The starting design was a 74-residue helical minibinder that rested mainly by its first helix against the target, the MazF toxin (transcriptional modulator of MazE).

Target sequence: MVNDFYESGEVVLIAFPFSATTTRKRRPALILLDTGDEDIIVARITSQPQLSQFDIELKQWQASGLRLQSWVRVHKLATLQKNLVERRLGKLASTDWSKVQRMLKQLWE

Starting design: MSEREERRFAAKILMYIIKQEAEERIGGDPELLAEFIRRARRIAEEMKGDEPEELKRALERLLRRYLERYRERQ

The predicted pose of the binder on its target:
Amino acid sequence: MVNDFYESGEVVLIAFPFSATTTRKRRPALILLDTGDEDIIVARITSQPQLSQFDIELKQWQASGLRLQSWVRVHKLATLQKNLVERRLGKLASTDWSKVQRMLKQLWE
Amino acid sequence: MSEREERRFAAKILMYIIKQEAEERIGGDPELLAEFIRRARRIAEEMKGDEPEELKRALERLLRRYLERYRERQ
């Protein structure tokens, strides 16, 4: 059934359906929540600098398994099937994860 | 993070995603959307100590009821 469980704060490589391209690209994503079923809720991670107030710069991106300086985009979340995860990359450092959690708290009021 | 903190975090994530879905699907009726959000918040508060999957299902059931009401009022 569902054999994999992803911890909140985990960084994974997935086929990311938010791209406007017709070809699927592998992209890192941040696991926000695994409810124990076939789905995960994620936020996109990008290596292209973003200026939005909802883009969180990851200070310790290398320790989390990322190859480039990266940002987490928290203002549009996605529910994805677990079978789209191709590889686990790591976990956010606690300081980076805390920044993401604080931004999410602001968005929830 | 403690188990209690984890469940509170999960509830907030679930509220965020269900609110996003409701805005997309019944946002054409602002009064109905506001009622949905108020009821969803009460459910999340009442169930903040429960397993995240149980809260997820409760919120999904609520949204289905509001989608039916939305279609009937259109």

On that helix, Phe9 and Lys12 met the target's helical stretch from Trp97 to Trp108. Binder Ala10, Ile13 and Leu14 gathered around target strand residue Leu33, while binder Tyr16, Ile17 and Gln20 reached target loop residue Leu77. From the binder's third helix, Lys56 formed salt bridges with target Asp37 and Asp39. All structures and binding changes here were computed, and none was confirmed by measurement.

## Round 1: Q20M

The Q20M variant was predicted to bind about as well as the starting design, which remained the running best. Methionine gave up Gln20's hydrogen bond to the backbone of target Leu77 and found no stable partner. New contacts with target Thr35 elsewhere may have compensated.

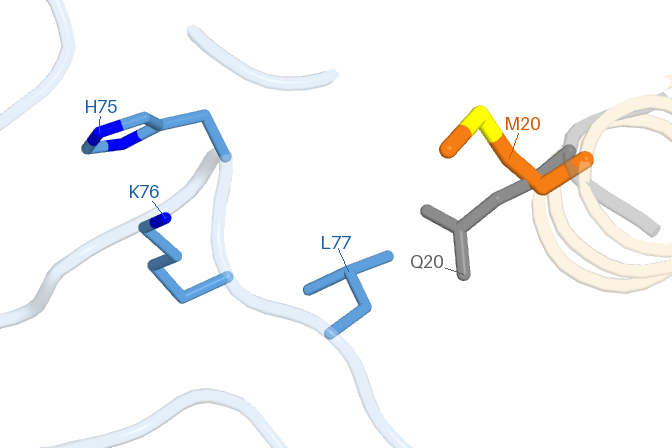
Q20M near target His75, Lys76 and Leu77, with the old side chain gray, the new one orange and target residues blue. In every panel, a dashed line is a polar contact in that particular model; the description keeps to bonds found in a majority of the models.

## Round 2: F9W

The bottom line on F9W was greatly improved predicted binding. Tryptophan kept phenylalanine's contacts with target Trp97, Gln101 and Leu104, reached Trp108, and hydrogen-bonded to Ser8 and the Leu32 backbone. Its larger ring system, which carries a hydrogen-bond donor, probably filled the site better. The mutation was carried forward.

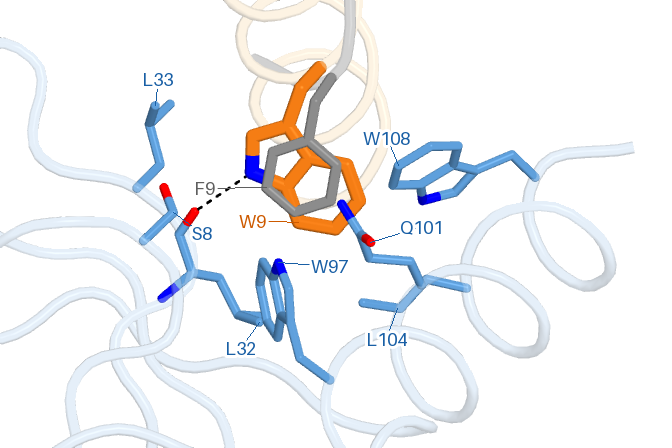
F9W among target Ser8, Leu32, Trp97, Gln101, Leu104 and Trp108.

## Round 3: A10L

The A10L variant showed sharply reduced binding in the model. Alanine had sat against target Leu33, whereas with leucine no reliable pose emerged. There may be room for only a small side chain here, though that remains uncertain. Alanine stayed.

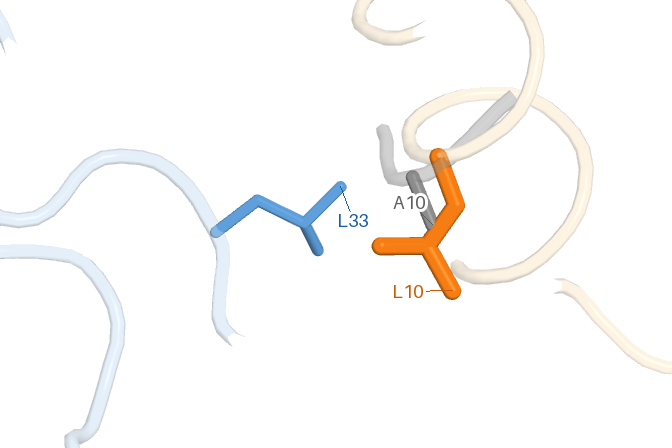
A10L beside target Leu33.

## Round 4: Y16F

The computed outcome of Y16F was a gain in binding, and the mutation was kept. Removing the hydroxyl cost a hydrogen bond to the backbone of target His75, but the ring retained target Leu77, Leu107 and Trp108 and added Leu104. Nonpolar packing apparently mattered more here than that bond.

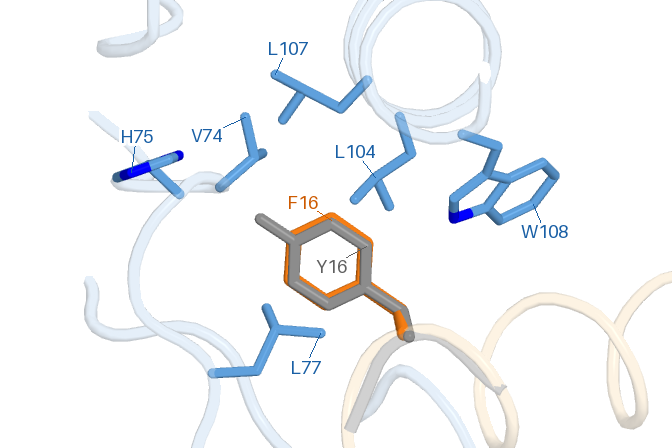
Y16F with target His75, Leu77, Leu104, Leu107 and Trp108.

## Round 5: W9I

With W9I, predicted binding deteriorated severely versus the running best. Isoleucine touched only target Lys105, losing all of tryptophan's packing and hydrogen bonds, and binder Phe16 lost target Leu104. A short, branched side chain presumably could not fill the space, and Trp9 stayed in the binder.

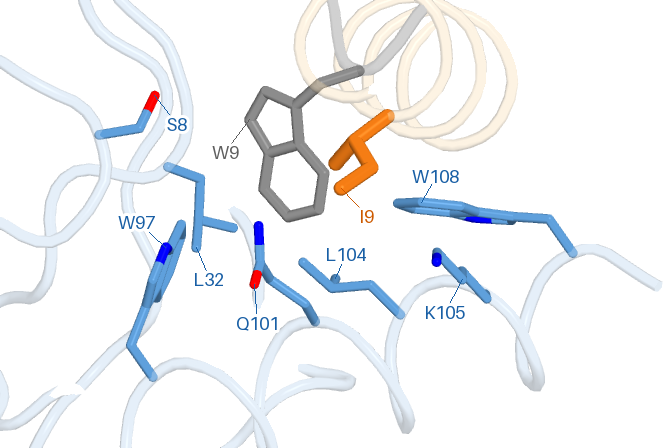
W9I with target Trp97, Gln101, Leu104, Lys105 and Trp108.

## Round 6: R57Y

The expected consequence of R57Y was weakened binding, so it was dropped. Neither arginine nor tyrosine at this third-helix position made lasting contact with the target, and the contacts do not explain the loss.

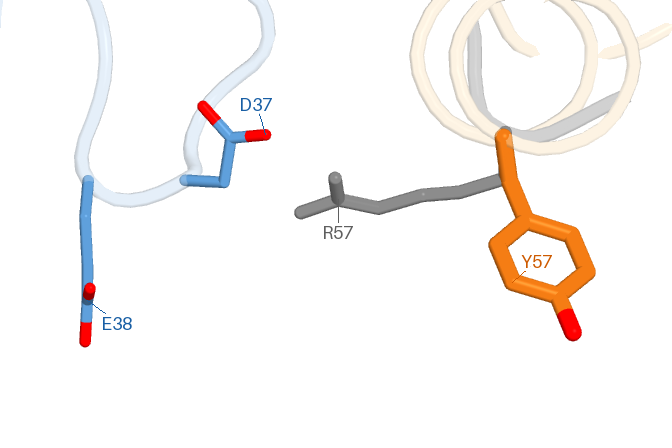
R57Y near target Asp37 and Glu38.

## Round 7: R57Q

The R57Q variant was expected to bind about as well as the running best. Glutamine, like arginine, had no consistent target partner. Binder Glu53 picked up target Thr35 and Asp37, and binder Phe16 reached target His75, without evident benefit. Arginine stayed.

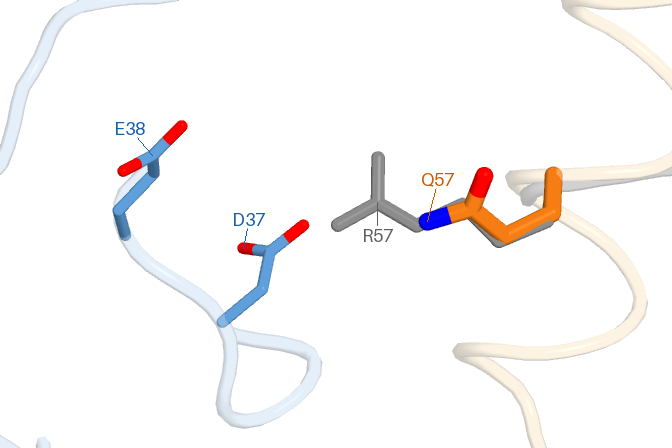
R57Q near target Asp37 and Glu38.

## Round 8: L14S

For L14S, the prediction came down to poorer binding. Leucine had rested against target Leu33, which the small, polar serine only grazed. Thinner hydrophobic cover over that strand probably explains the loss, and leucine was retained.

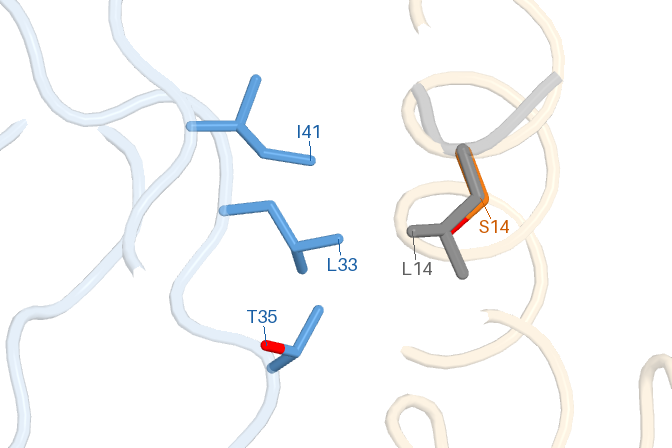
L14S with target Leu33, Thr35 and Ile41.

## Round 9: K12L

The K12L variant showed improved predicted binding and became the running best. Leucine kept lysine's contact with target Trp108 and added Lys105, plausibly helped by removing a positive charge near that target lysine. Packing around target Trp108 also shifted from binder Trp9 and Phe16 to Met15, Lys19 and Arg41, and Trp9 lost its hydrogen bond to target Ser8.

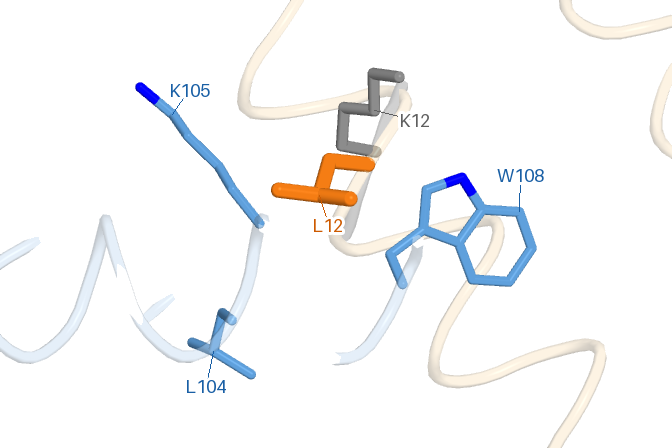
K12L beside target Leu104, Lys105 and Trp108.

## Round 10: L12R

The modelled outcome of L12R was a loss of binding, so leucine stayed. Arginine still touched target Lys105 and Trp108 but brought a positive charge close to the former, and binder Lys19 and Arg41 lost the latter. Charge repulsion would explain why both lysine and arginine trailed leucine.

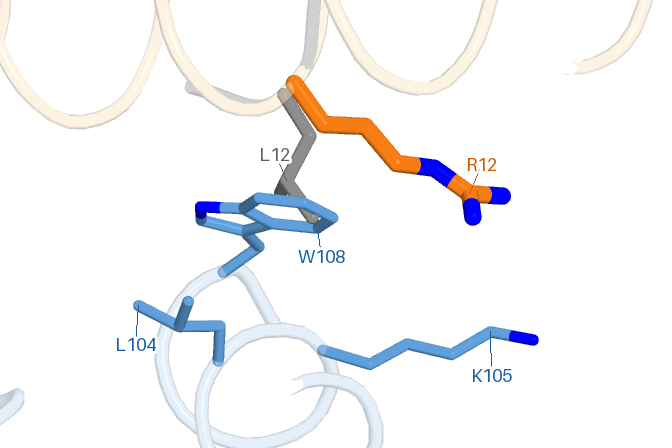
L12R beside target Leu104, Lys105 and Trp108.

## Round 11: M15Y

With M15Y, computed binding held steady versus the running best. Tyrosine lay against target Trp108 as methionine had. Binder Phe16, Arg41 and Glu45 gained interactions with that tryptophan, while binder Lys19 left it and contacts with target Lys76 and Leu77 were lost. These changes may have cancelled out, and methionine stayed.

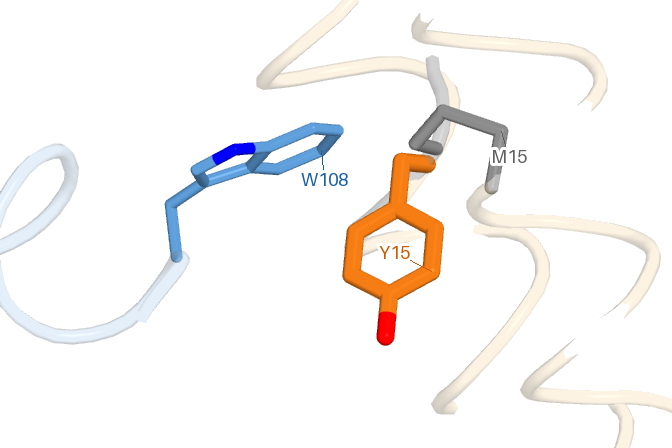
M15Y beside target Trp108.

## Round 12: F16I

The predicted consequence of F16I was preserved binding. Isoleucine held on to target Leu77 and Leu104 and exchanged Leu107 for Trp108, suggesting that the site needs hydrophobic bulk but not necessarily a ring. The running best kept phenylalanine.

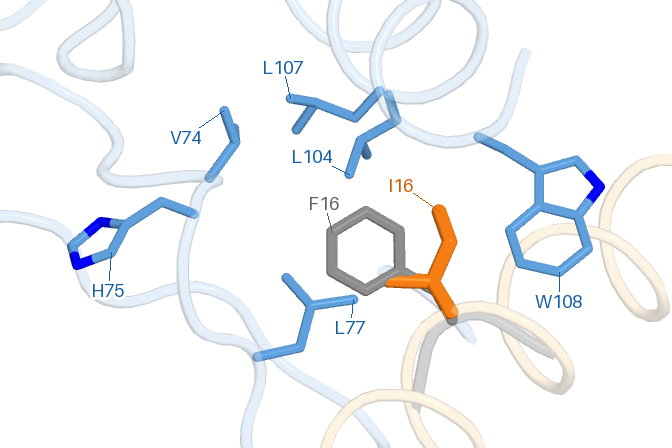
F16I with target Leu77, Leu104, Leu107 and Trp108.

## Round 13: I13V

The I13V variant was predicted to bind about as avidly as the running best. Although a carbon smaller, valine reached the same target residues, Leu32, Leu33 and Ile41, and binder Trp9 gained packing against target Leu32. The trim seemed tolerable but was not carried forward.

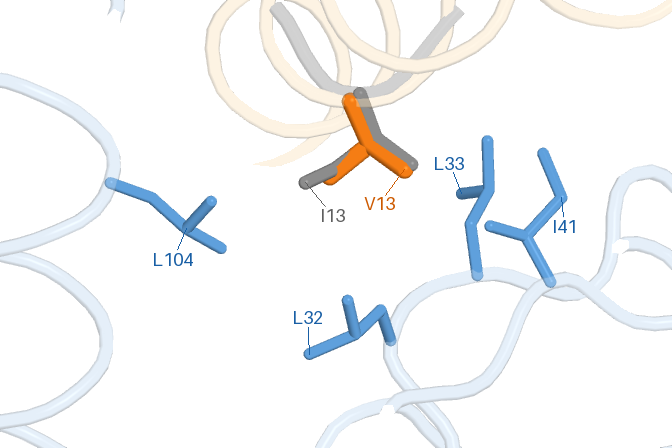
I13V with target Leu32, Leu33, Ile41 and Leu104.

## Round 14: Q20I

The bottom line on Q20I was poorer predicted binding, so glutamine stayed. It had leaned on target Lys76 and hydrogen-bonded to the Leu77 backbone. Isoleucine merely brushed Leu77, and binder Glu24 lost its salt bridge to target Lys76. Since methionine had shed the hydrogen bond harmlessly in an earlier design, the lost Lys76 interactions or isoleucine's branched shape are likelier causes.

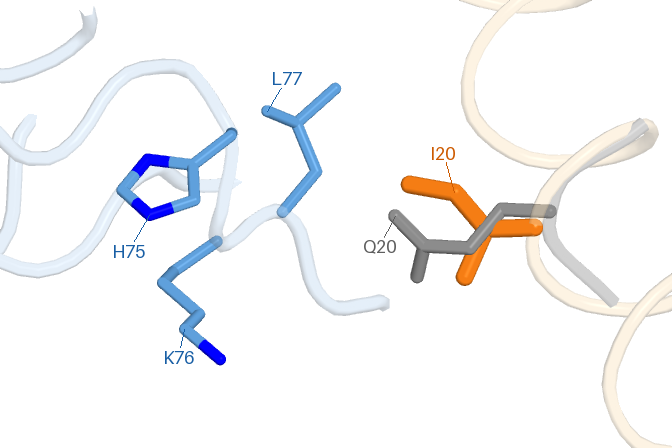
Q20I near target His75, Lys76 and Leu77.

## Round 15: K56G

The K56G variant showed greatly reduced computed binding and was set aside. With no side chain, glycine lost lysine's packing against target Thr35 and its salt bridges to Asp37 and Asp39. Charge pairing with this acidic loop probably anchored the binder's third helix.

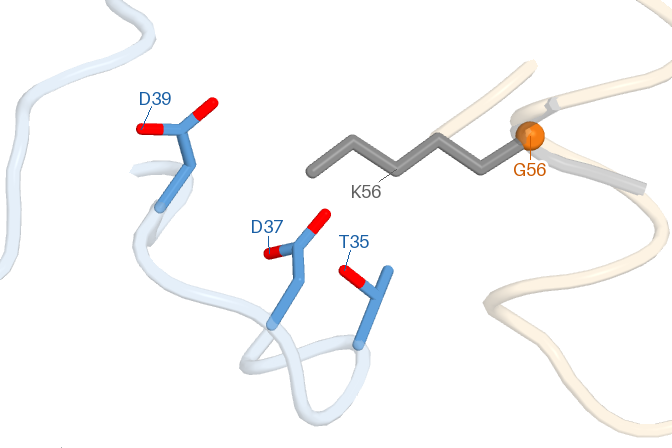
K56G near target Thr35, Asp37 and Asp39.

## Round 16: K56I

The predicted outcome of K56I was a large loss of binding, and lysine stayed. Isoleucine kept none of lysine's contacts with the acidic loop. Bulk did not substitute for lysine, suggesting that its charge and reach were what mattered.

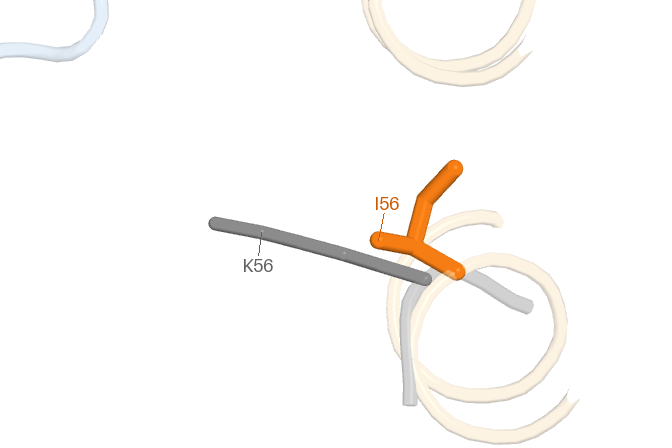
K56I with the old binder laid onto the new pose and no target residue close enough to draw.

## Round 17: E21R

With E21R, modelled binding stayed level with the running best. Glutamate on the first helix had scarcely reached target Thr79, whereas arginine hydrogen-bonded to it, and binder Trp9 regained its bond to target Ser8. Such bonds may add little when they replace bonds to water. The mutation was not kept.

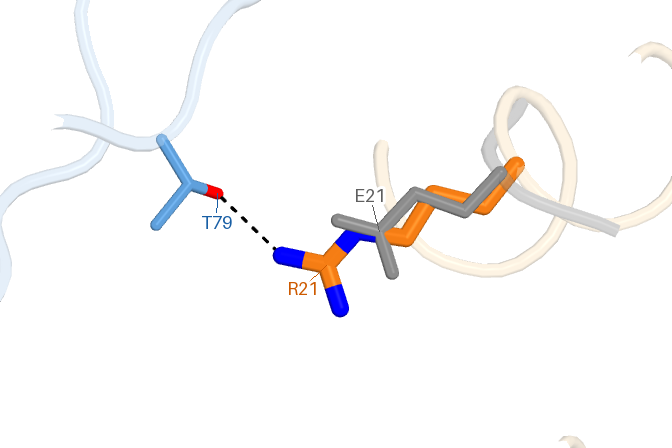
E21R beside target Thr79.

## Round 18: K56P

The expected consequence of K56P was much weaker binding, so lysine remained. Proline lost the hold on target Thr35, Asp37 and Asp39. Binder Ile17 also left target Ala78, though binder Arg41 gained a hydrogen bond to the backbone of target Trp108. Proline can distort helices, but the missing salt bridges best fit all the replacements here.

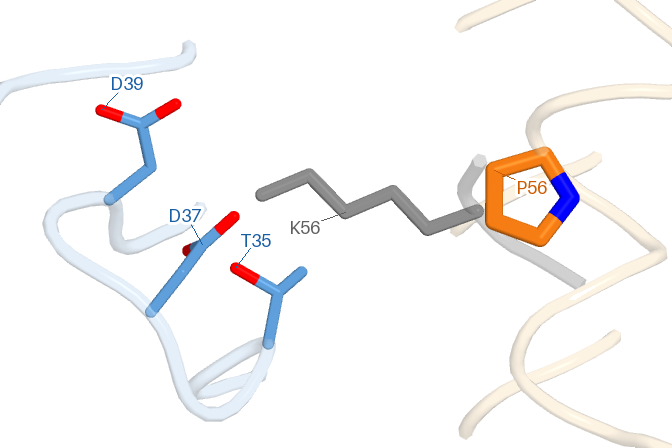
K56P near target Thr35, Asp37 and Asp39.

## Round 19: F16P

The F16P variant was predicted to bind less avidly than the running best and was dropped. Proline touched target Leu77 and Trp108 but lost Leu104 and Leu107, and binder Met15, Lys19 and Gln20 lost packing too. Smaller and unable to donate a backbone hydrogen bond, it may have underfilled the site and disturbed the first helix.

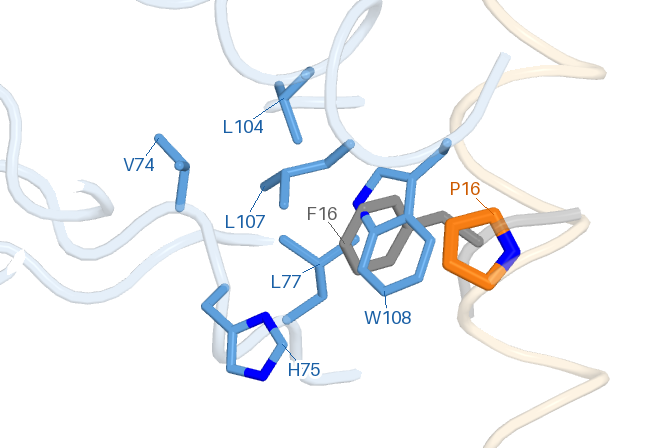
F16P with target Leu77, Leu104, Leu107 and Trp108.

## The overall best and what the target wants

The best design was F9W+K12L+Y16F, with a confidently modelled interface and far better predicted binding than the start.

Final design: MSEREERRWAALILMFIIKQEAEERIGGDPELLAEFIRRARRIAEEMKGDEPEELKRALERLLRRYLERYRERQ

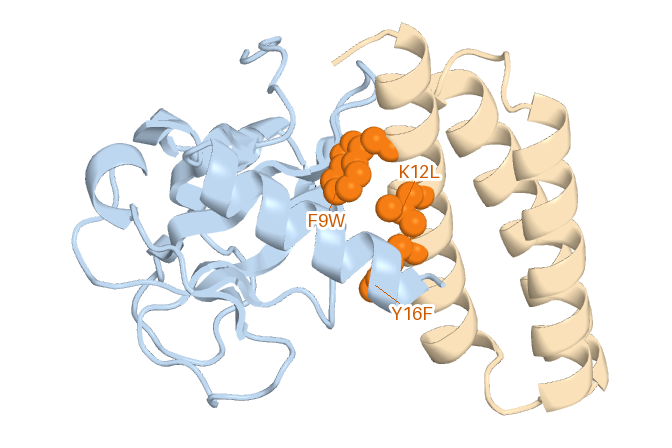
The final complex, with the target pale blue, the binder pale orange and the side chains of F9W+K12L+Y16F as orange spheres.

The predictions favor a largely hydrophobic face on the binder's first helix. Position 9 prefers tryptophan, which offers both broad packing and a hydrogen bond. Position 12 suits leucine, and position 16 takes phenylalanine or isoleucine. Over target Leu33, the favored binder residues are a small alanine at 10, isoleucine or valine at 13, and leucine at 14. Polar contacts complete the interface: binder Gln20 and Glu24 beside target Lys76, and above all binder Lys56 against target Asp37 and Asp39.

The same predictions argue against leucine's bulk at binder position 10, isoleucine at 9 or 20, positive charge at 12, serine at 14, proline at 16, tyrosine at 57, and giving up the salt bridges at 56.